User: The target is the protein component of ribonuclease P from Gammaproteobacteria.

Target sequence: MTNTVFPRQVRLLTAGDYRRVFDGADAKAQTKQILILARRNDLGFARLGLIVAKKHAKRAVDRNQIKRIVRESFRHHQTELENFDCVVLSRAGAKDLDKDQLRHMVDQLWTRLRTSHGHRPRSKKSR

Starting minibinder sequence: MSKRKKEIIDFLWKIYKYLYLEDTEEAKRKFYNALKNKTIEEMLDYVSEKEFDFEPLYNLENE

A model of the two together, with the target as the first chain:
């Protein structure tokens, strides 16, 4: 039965999950290289979504390293994030940070996100 | 272009703006022109191939 393998329609439903976070984030934290948006869910656990820009990190190995560091950081903070759907966007410059710099940045962003209370985002603009 | 196609392009443009911090009318026009004659499936494939890795939300404990 081909209908049980979950065709590309599942991707559209998941895009809806991303859209939900973008349209109504409860918490936000960012640097020039990394943006985290979070929206409350009712699942009883935190989820992580990743969007990595390709124009400034064209090699898959570089993008996969960014994803790995973000996933590991998320895993260490997951209990503190509880019922949040978190979307992490990796921008220009993220691949140019060494592993320790990127990990430290992401760890601090989780802390800022958790303590922000979600209603006063401070946007950082590139000027 | 259909209402649904416009909704999908608008959403993809929003991701693009957050990722590249680019919000000029010229950039928007170029982005829309690249997608407007594609089917929705072609739009999603194009963006995933050219612009950004876009993966479903997962609980990492479930692999």
């Amino acid at each position: 039965m081909t209908n049980t393998v979950f065709p590309r329609q599942v991707r559209l439903l998941t895009a809806g999950d991303y859209r939900r976070v973008f349209d109504g984030a409860d918490a936000k934290a960012q640097t020039k290289q990394i943006l985290i948006l979070a929206r409350r869910n009712d699942l009883g656990f935190a989820r992580l979504g990743l969007i990595v820009a390709k124009k400034h990190a064209k090699r898959a190995v570089d993008r996969n390293q960014i994803k790995r560091i973000v996933r590991e950081s998320f895993r260490h903070h997951q209990t503190e994030l509880e019922n949040f759907d978190c979307v992490v966007l990796s921008r220009a410059g993220a691949k140019d940070l060494d592993k320790d710099q990127l990990r430290h940045m992401v760890d601090q962003l989780w802390t800022r996100l958790r303590t922000s209370h979600g209603h006063r985002p401070r946007s950082k603009k590139s000027r | 272009m259909s209402k649904r196609k416009k909704e999908i392009i608008d959403f993809l443009w929003k991701i693009y703006k957050y990722l590249y911090l680019e919000d000029t009318e010229e950039a928007k026009r170029k982005f829309y022109n690249a997608l407007k004659n594609k089917t929705i499936e072609e739009m999603l494939d194009y963006v995933s191939e050219k612009e950004f890795d876009f993966e479903p939300l997962y609980n990492l404990e479930n692999e």

Model: Every structure here is predicted, and each verdict on binding comes from scoring those modelled interfaces, not from measurement.

User: The first round changes the binder's leucine 19 to phenylalanine. What happens?

Model: Predicted binding is greatly reduced. Leu19, in the binder's first helix, rests against the target's Ile51, Ala53 and Leu89. With phenylalanine, the binder cannot be placed reliably, so there are no new contacts to read. The ring may be too bulky for this hydrophobic patch. The starting design remains the current lead.

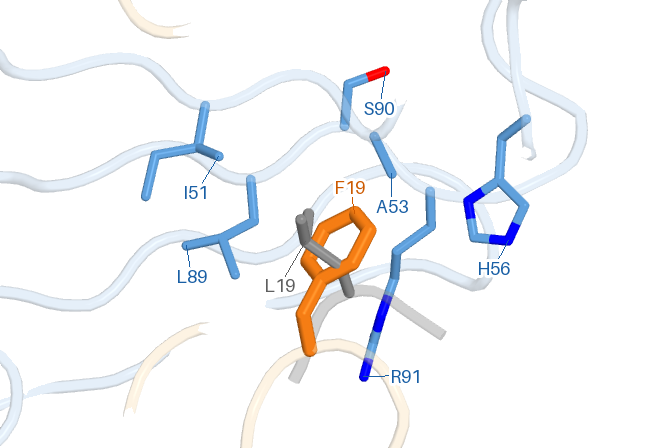
Leucine 19 to phenylalanine near the target's Ile51, Ala53 and Leu89, with the old side chain gray, the new one orange and target residues blue. Dashes in these pictures mark polar contacts in a single prediction; the text counts only contacts that most of the models share.

User: What about its neighbor, tyrosine 20 to valine?

Model: This scores below the current lead. Tyr20 lies against the target's Ala53, Lys55 and His56 and hydrogen bonds to the backbone of Lys54 and Lys55. Valine only grazes Lys55, and the binder's Tyr16 and Glu51 lose their polar links to that lysine too. A short side chain with no hydroxyl probably cannot hold this target loop. Tyrosine stays.

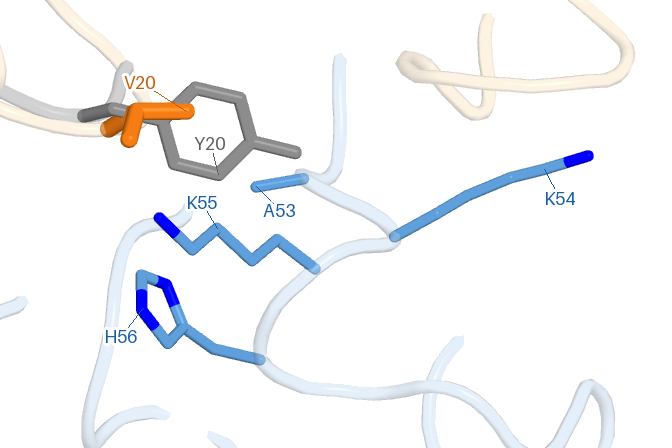
Tyrosine 20 to valine, with the target's Ala53, Lys54, Lys55 and His56.

User: How does phenylalanine 54 to methionine fare?

Model: The modelled interface improves. Phe54, in the loop between the binder's third and fourth helices, packs against the target's Ile51. Methionine keeps that contact and also reaches the target's Tyr18, perhaps because a flexible hydrophobic chain can settle where a rigid ring cannot. Met54 becomes part of the current lead.

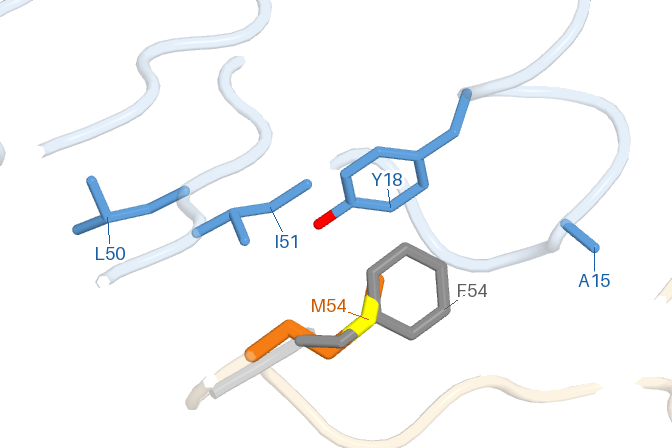
Phenylalanine 54 to methionine, with the target's Ala15, Tyr18, Leu50 and Ile51.

User: And aspartate 53 to glutamate, in the same loop?

Model: Predicted binding is essentially unchanged. Asp53 pairs its backbone with the target's Val52 and forms salt bridges to Arg63 and Lys67. Glutamate preserves all of these, giving up only the packing against Lys67. Either acid seems to suit this basic patch, and the current lead keeps aspartate.

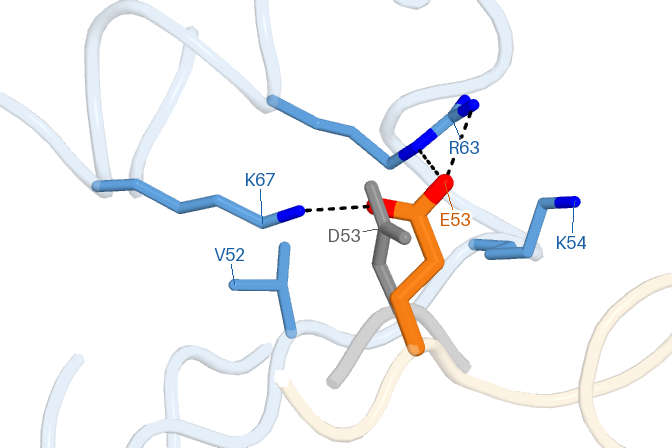
Aspartate 53 to glutamate, with the target's Val52, Lys54, Arg63 and Lys67.

User: What does proline 56 to arginine do?

Model: It scores about level with the current lead. Pro56, further along that loop, only brushes the target's Leu13, and arginine does the same, finding no partner for its charge. The binder's Asp53 stops packing against the target's Lys67, at no evident cost. The replacement is not kept.

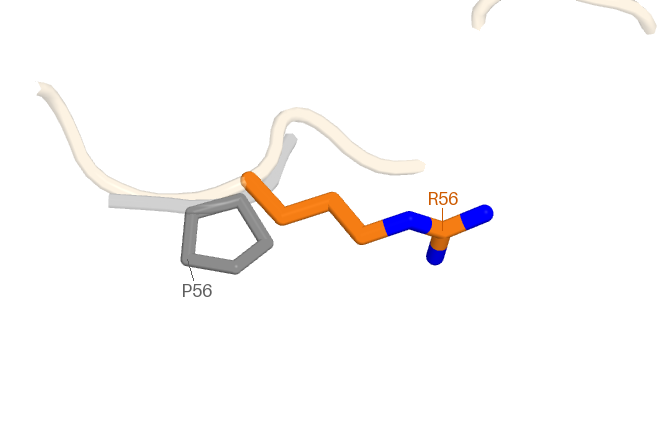
Proline 56 to arginine, with no target residue close enough to be drawn.

User: And proline 56 to glycine?

Model: Predicted binding is improved. Glycine lightly touches the target's Ala15 as well as Leu13, but most changes happen around it. The binder's Asp53 gains a salt bridge to the target's Lys54, while Glu55 packs against the target's Leu13 and Asn59 hydrogen bonds to that leucine's backbone. The binder's Tyr18 loses contact with the target's Leu37. With no side chain and more backbone freedom, glycine plausibly lets the loop lie closer. Gly56 joins Met54 in the current lead.

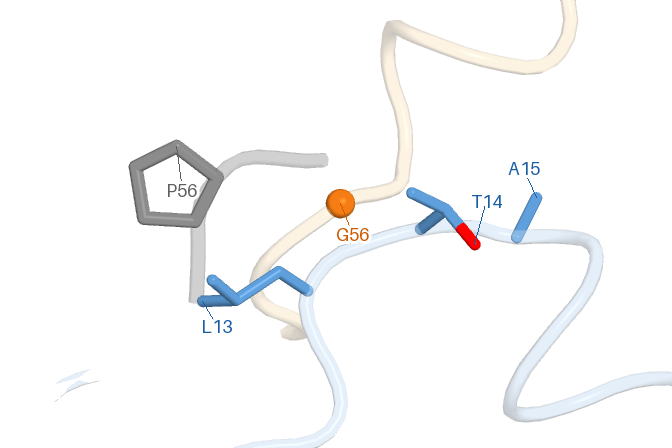
Proline 56 to glycine, with the target's Leu13, Thr14 and Ala15.

User: With Gly56 in place, what comes of aspartate 53 to glutamate?

Model: Again the modelled interface holds steady. Glutamate retains the backbone pairing with the target's Val52 and the salt bridges to Arg63 and Lys67, though not the one to Lys54. The binder's Asn59 trades its hydrogen bond to the target's Leu13 for packing against Thr14. The longer acid offers no net gain, so Asp53 stays.

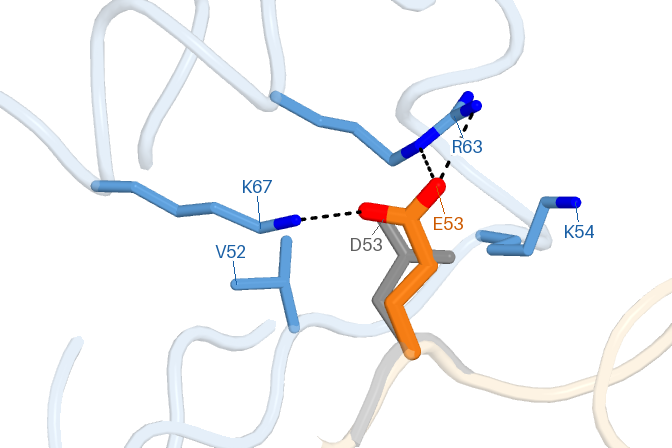
Aspartate 53 to glutamate in the Gly56 design, with the target's Val52, Lys54, Arg63 and Lys67.

User: How about phenylalanine 52 to asparagine?

Model: The modelled interface deteriorates sharply and is not trustworthy enough to show new contacts. The binder's loop residue Phe52 covers the target's Ile51, a strand residue that the binder's Ile15, Leu19 and Met54 also touch. A small polar amide probably leaves a gap in this hydrophobic cluster. Phenylalanine is retained.

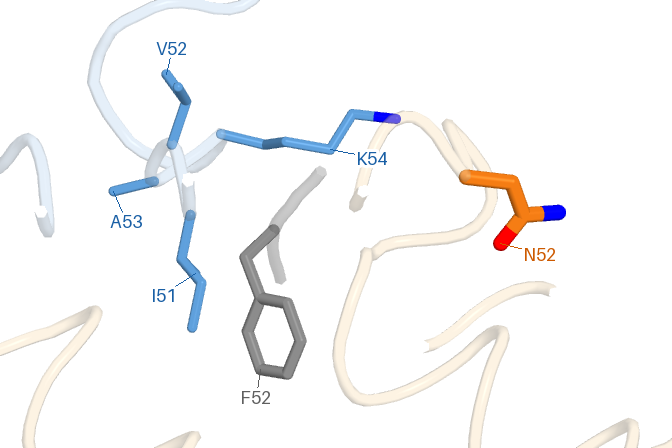
Phenylalanine 52 to asparagine, laid onto the earlier design's pose, with the target's Ile51, Val52, Ala53 and Lys54.

User: What does leucine 19 to phenylalanine do on the current lead?

Model: It scores far below, and this time the contacts suggest why. The ring keeps leucine's partners, the target's Ile51, Ala53 and Leu89, and adds Arg91. Next door, however, the binder's Tyr20 loses its packing on Ala53 and its hydrogen bonds to the backbone of the target's Lys54 and Lys55. The extra bulk appears to dislodge an important neighbor, so Leu19 stays.

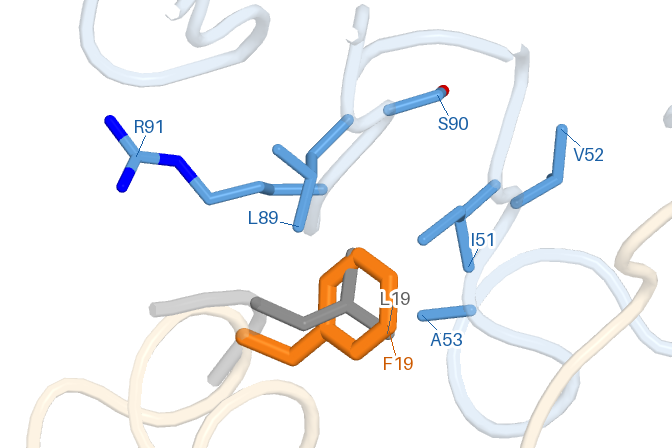
Leucine 19 to phenylalanine in the Met54 and Gly56 design, with the target's Ile51, Ala53, Leu89 and Arg91.

User: What follows from the binder's tyrosine 18 to alanine?

Model: Predicted binding is about the same. This first-helix tyrosine leans on the target's Phe22 and Leu35, and its backbone hydrogen bonds to Arg91. Alanine gives up the packing but keeps the bond, which suggests that the ring contributes little. The current lead stands.

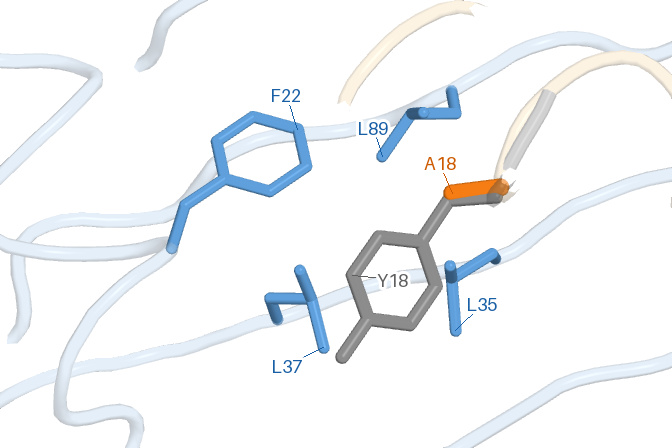
Tyrosine 18 to alanine, with the target's Phe22, Leu35, Leu37 and Leu89.

User: And asparagine 59 to serine, in the fourth helix?

Model: This scores above the current lead. Asn59 hydrogen bonds to the backbone of the target's Leu13, whereas serine bonds to that of Ala15 and packs against Thr14. The binder's Met54 now reaches Ala15 too, and Glu55 shifts from the target's Leu13 to Arg11. The shorter polar side chain seems to seat this region better, even though the binder's Arg4 ends up near the target's like-charged Arg19. Ser59 is carried forward with Met54 and Gly56.

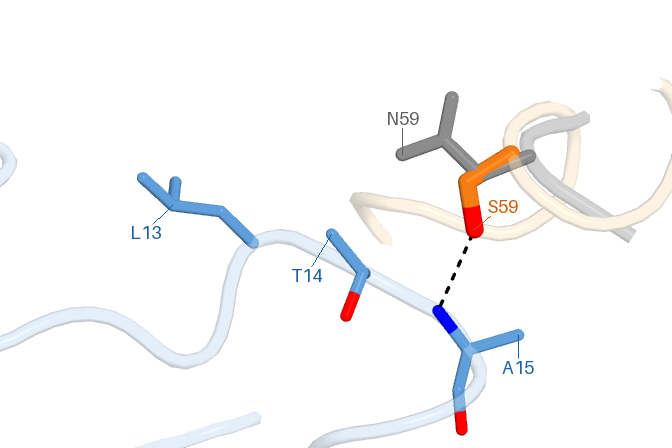
Asparagine 59 to serine, with the target's Leu13, Thr14 and Ala15.

User: What is the effect of aspartate 53 to lysine?

Model: Predicted binding is reduced. The backbone pairing with the target's Val52 survives, but the salt bridges to Lys54, Arg63 and Lys67 vanish, and the binder's Glu55 loses its bridge to the target's Arg11. New backbone hydrogen bonds from the binder's Glu51 and Glu55 do not compensate. Since glutamate is tolerated here, negative charge is probably what matters. Asp53 remains.

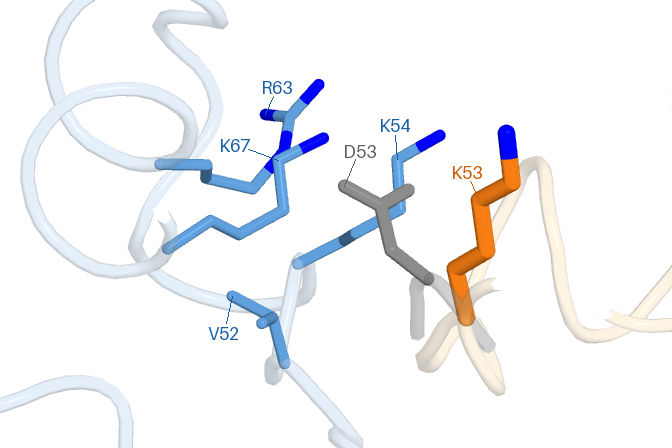
Aspartate 53 to lysine, with the target's Val52, Lys54, Arg63 and Lys67.

User: How does the binder's tyrosine 18 to asparagine compare?

Model: The modelled interface is neither better nor worse. Asparagine drops the contact with the target's Phe22 but still touches Leu35 and keeps the backbone hydrogen bond to Arg91. As with alanine, losing the ring costs little. The replacement is not adopted.

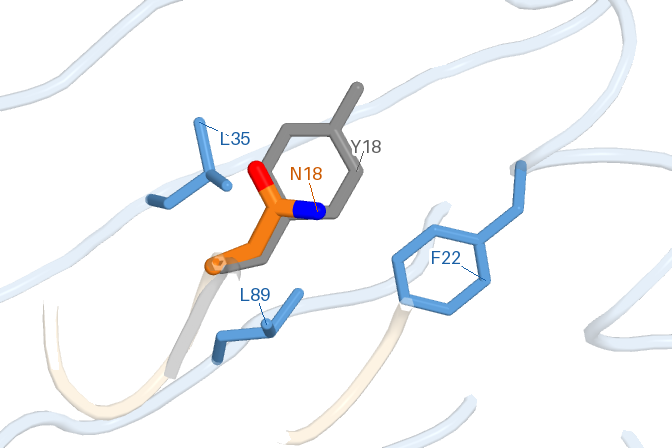
Tyrosine 18 to asparagine, with the target's Phe22, Leu35 and Leu89.

User: What about glutamate 51 to leucine, in the third helix?

Model: Predicted binding is effectively unchanged. In the current lead, Glu51 meets the target through a backbone-to-backbone hydrogen bond with Lys54. Leucine makes the same bond, so the acidic side chain looks dispensable. With nothing gained, glutamate stays.

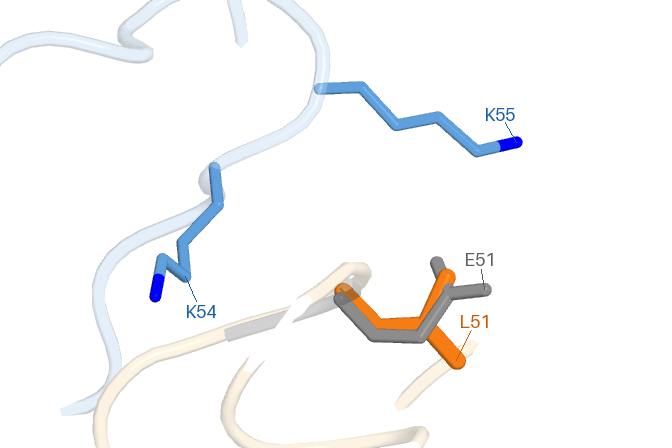
Glutamate 51 to leucine, with the target's Lys54 and Lys55.

User: And the binder's tyrosine 18 to tryptophan?

Model: It scores on a par with the current lead. Tryptophan reproduces the packing against the target's Phe22 and Leu35 and the backbone bond to Arg91. Small, polar and large side chains all fare alike here, suggesting a roomy position. Tyrosine is kept.

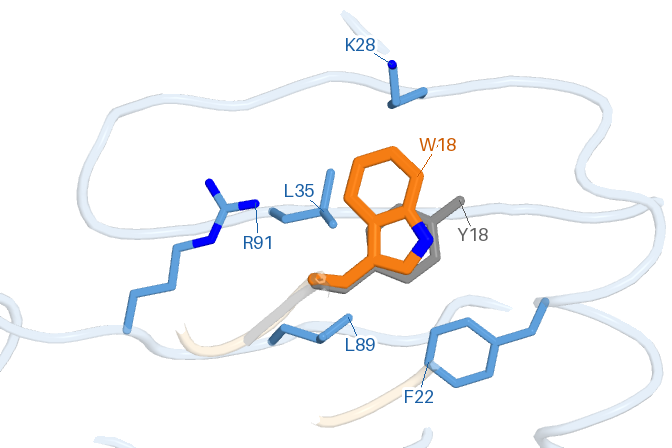
Tyrosine 18 to tryptophan, with the target's Phe22, Leu35 and Arg91.

User: What happens with glycine 56 to lysine?

Model: Predicted binding is reduced by a wide margin. In the current lead, Gly56 makes a backbone-to-backbone hydrogen bond with the target's Ala15. Lysine loses it and merely skims Leu13. The binder's Asp53 also loses its salt bridge to the target's Lys54, and a few new packing contacts elsewhere do not make up for this. A side chain here probably blocks the loop's close approach, which would also explain why arginine does no better than proline. Glycine stays.

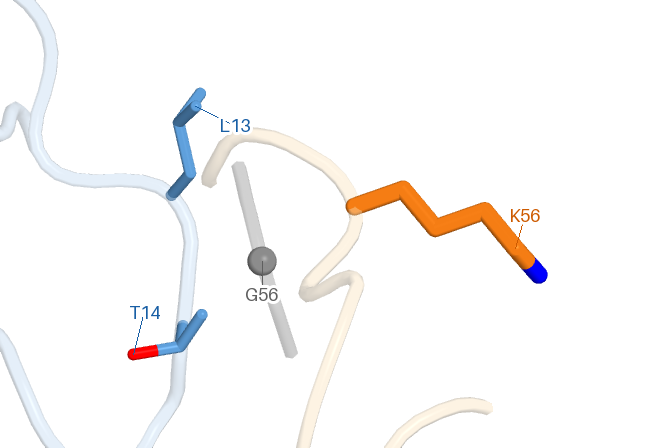
Glycine 56 to lysine, with the target's Leu13 and Thr14.

User: How does glutamate 51 to glutamine do?

Model: The modelled interface is much the same. Glutamine removes the charge while keeping the backbone hydrogen bond with the target's Lys54. Like leucine, it points to the main chain doing the work here. The current lead is unaltered.

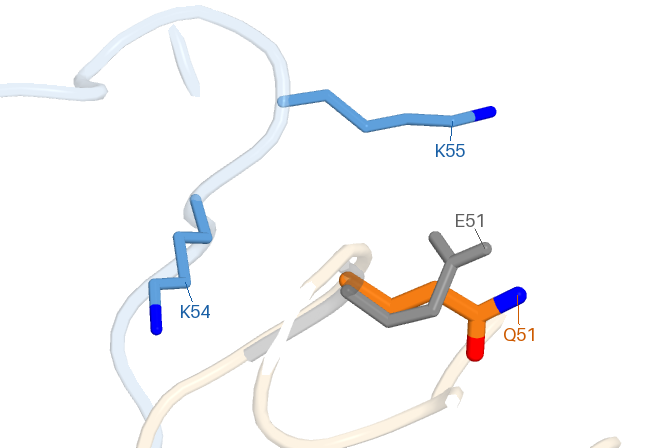
Glutamate 51 to glutamine, with the target's Lys54 and Lys55.

User: And serine 48 to histidine, also in the third helix?

Model: Predicted binding is about unchanged. Ser48 hydrogen bonds to the target's Lys54 through its backbone, and histidine does likewise, with no added contact from its ring. The side chain appears to matter little, and serine is retained.

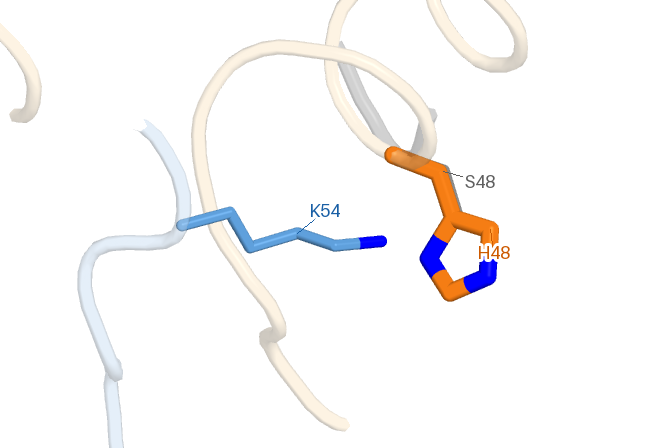
Serine 48 to histidine, with the target's Lys54.

User: What does arginine 4 to glutamine do, in the first helix?

Model: It scores below the current lead. Arg4 sits near the target's Arg19, so removing its charge might be expected to relieve repulsion. Yet glutamine makes no lasting target contact, and interactions fade elsewhere: the binder's Tyr16 packing against the target's Lys55, Asp53 bridging to Lys54, and Met54 packing against Ala15. The local contacts do not explain these distant losses. Arg4 stays.

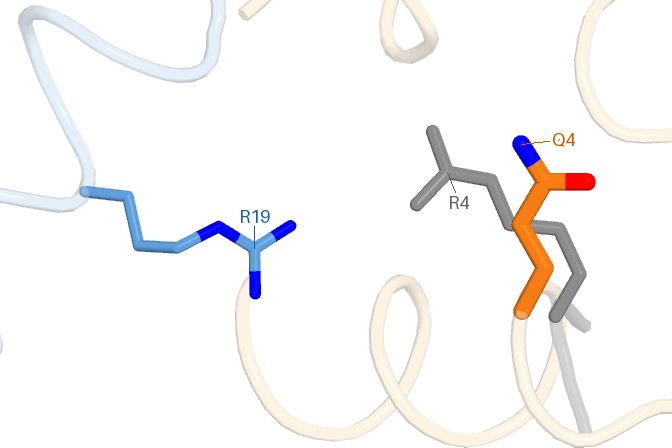
Arginine 4 to glutamine, with the target's Arg19.

User: Which design comes out best overall?

Model: The one combining phenylalanine 54 to methionine, proline 56 to glycine and asparagine 59 to serine. It scores far above the starting design, and its interface is predicted with confidence.

Its sequence: MSKRKKEIIDFLWKIYKYLYLEDTEEAKRKFYNALKNKTIEEMLDYVSEKEFDMEGLYSLENE

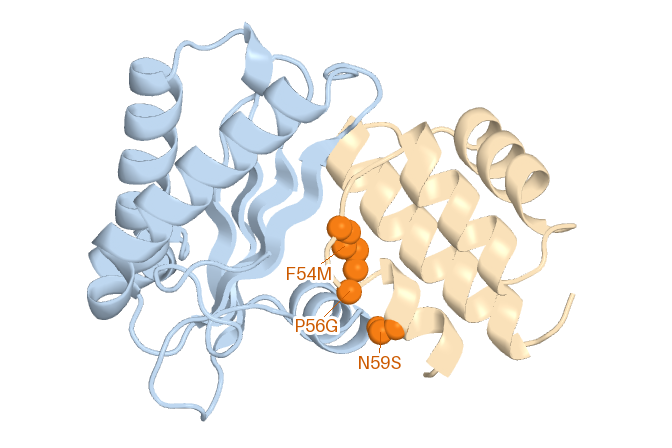
The final complex, with the target pale blue, the binder pale orange and the side chains that differ from the start as orange spheres.

User: What does this target want from a binder?

Model: The predictions favor a well-fitted hydrophobic cluster around the target's Ile51, with leucine at binder position 19, phenylalanine at 52 and flexible methionine at 54. Beside it, they favor tyrosine at 20 to hold the backbone of the target's Lys54 and Lys55, and an acid at 53 to face Arg63 and Lys67. Along the target's Thr14 and Ala15, small residues do best, with glycine at binder position 56 and serine at 59.

Binder positions 18, 48 and 51 keep their backbone hydrogen bonds and tolerate every replacement tried. Arginine is favored over glutamine at 4, for reasons that remain unclear. The predictions argue against a bulky ring at 19, a short side chain such as valine at 20, a small polar one at 52, and lysine at either 53 or 56.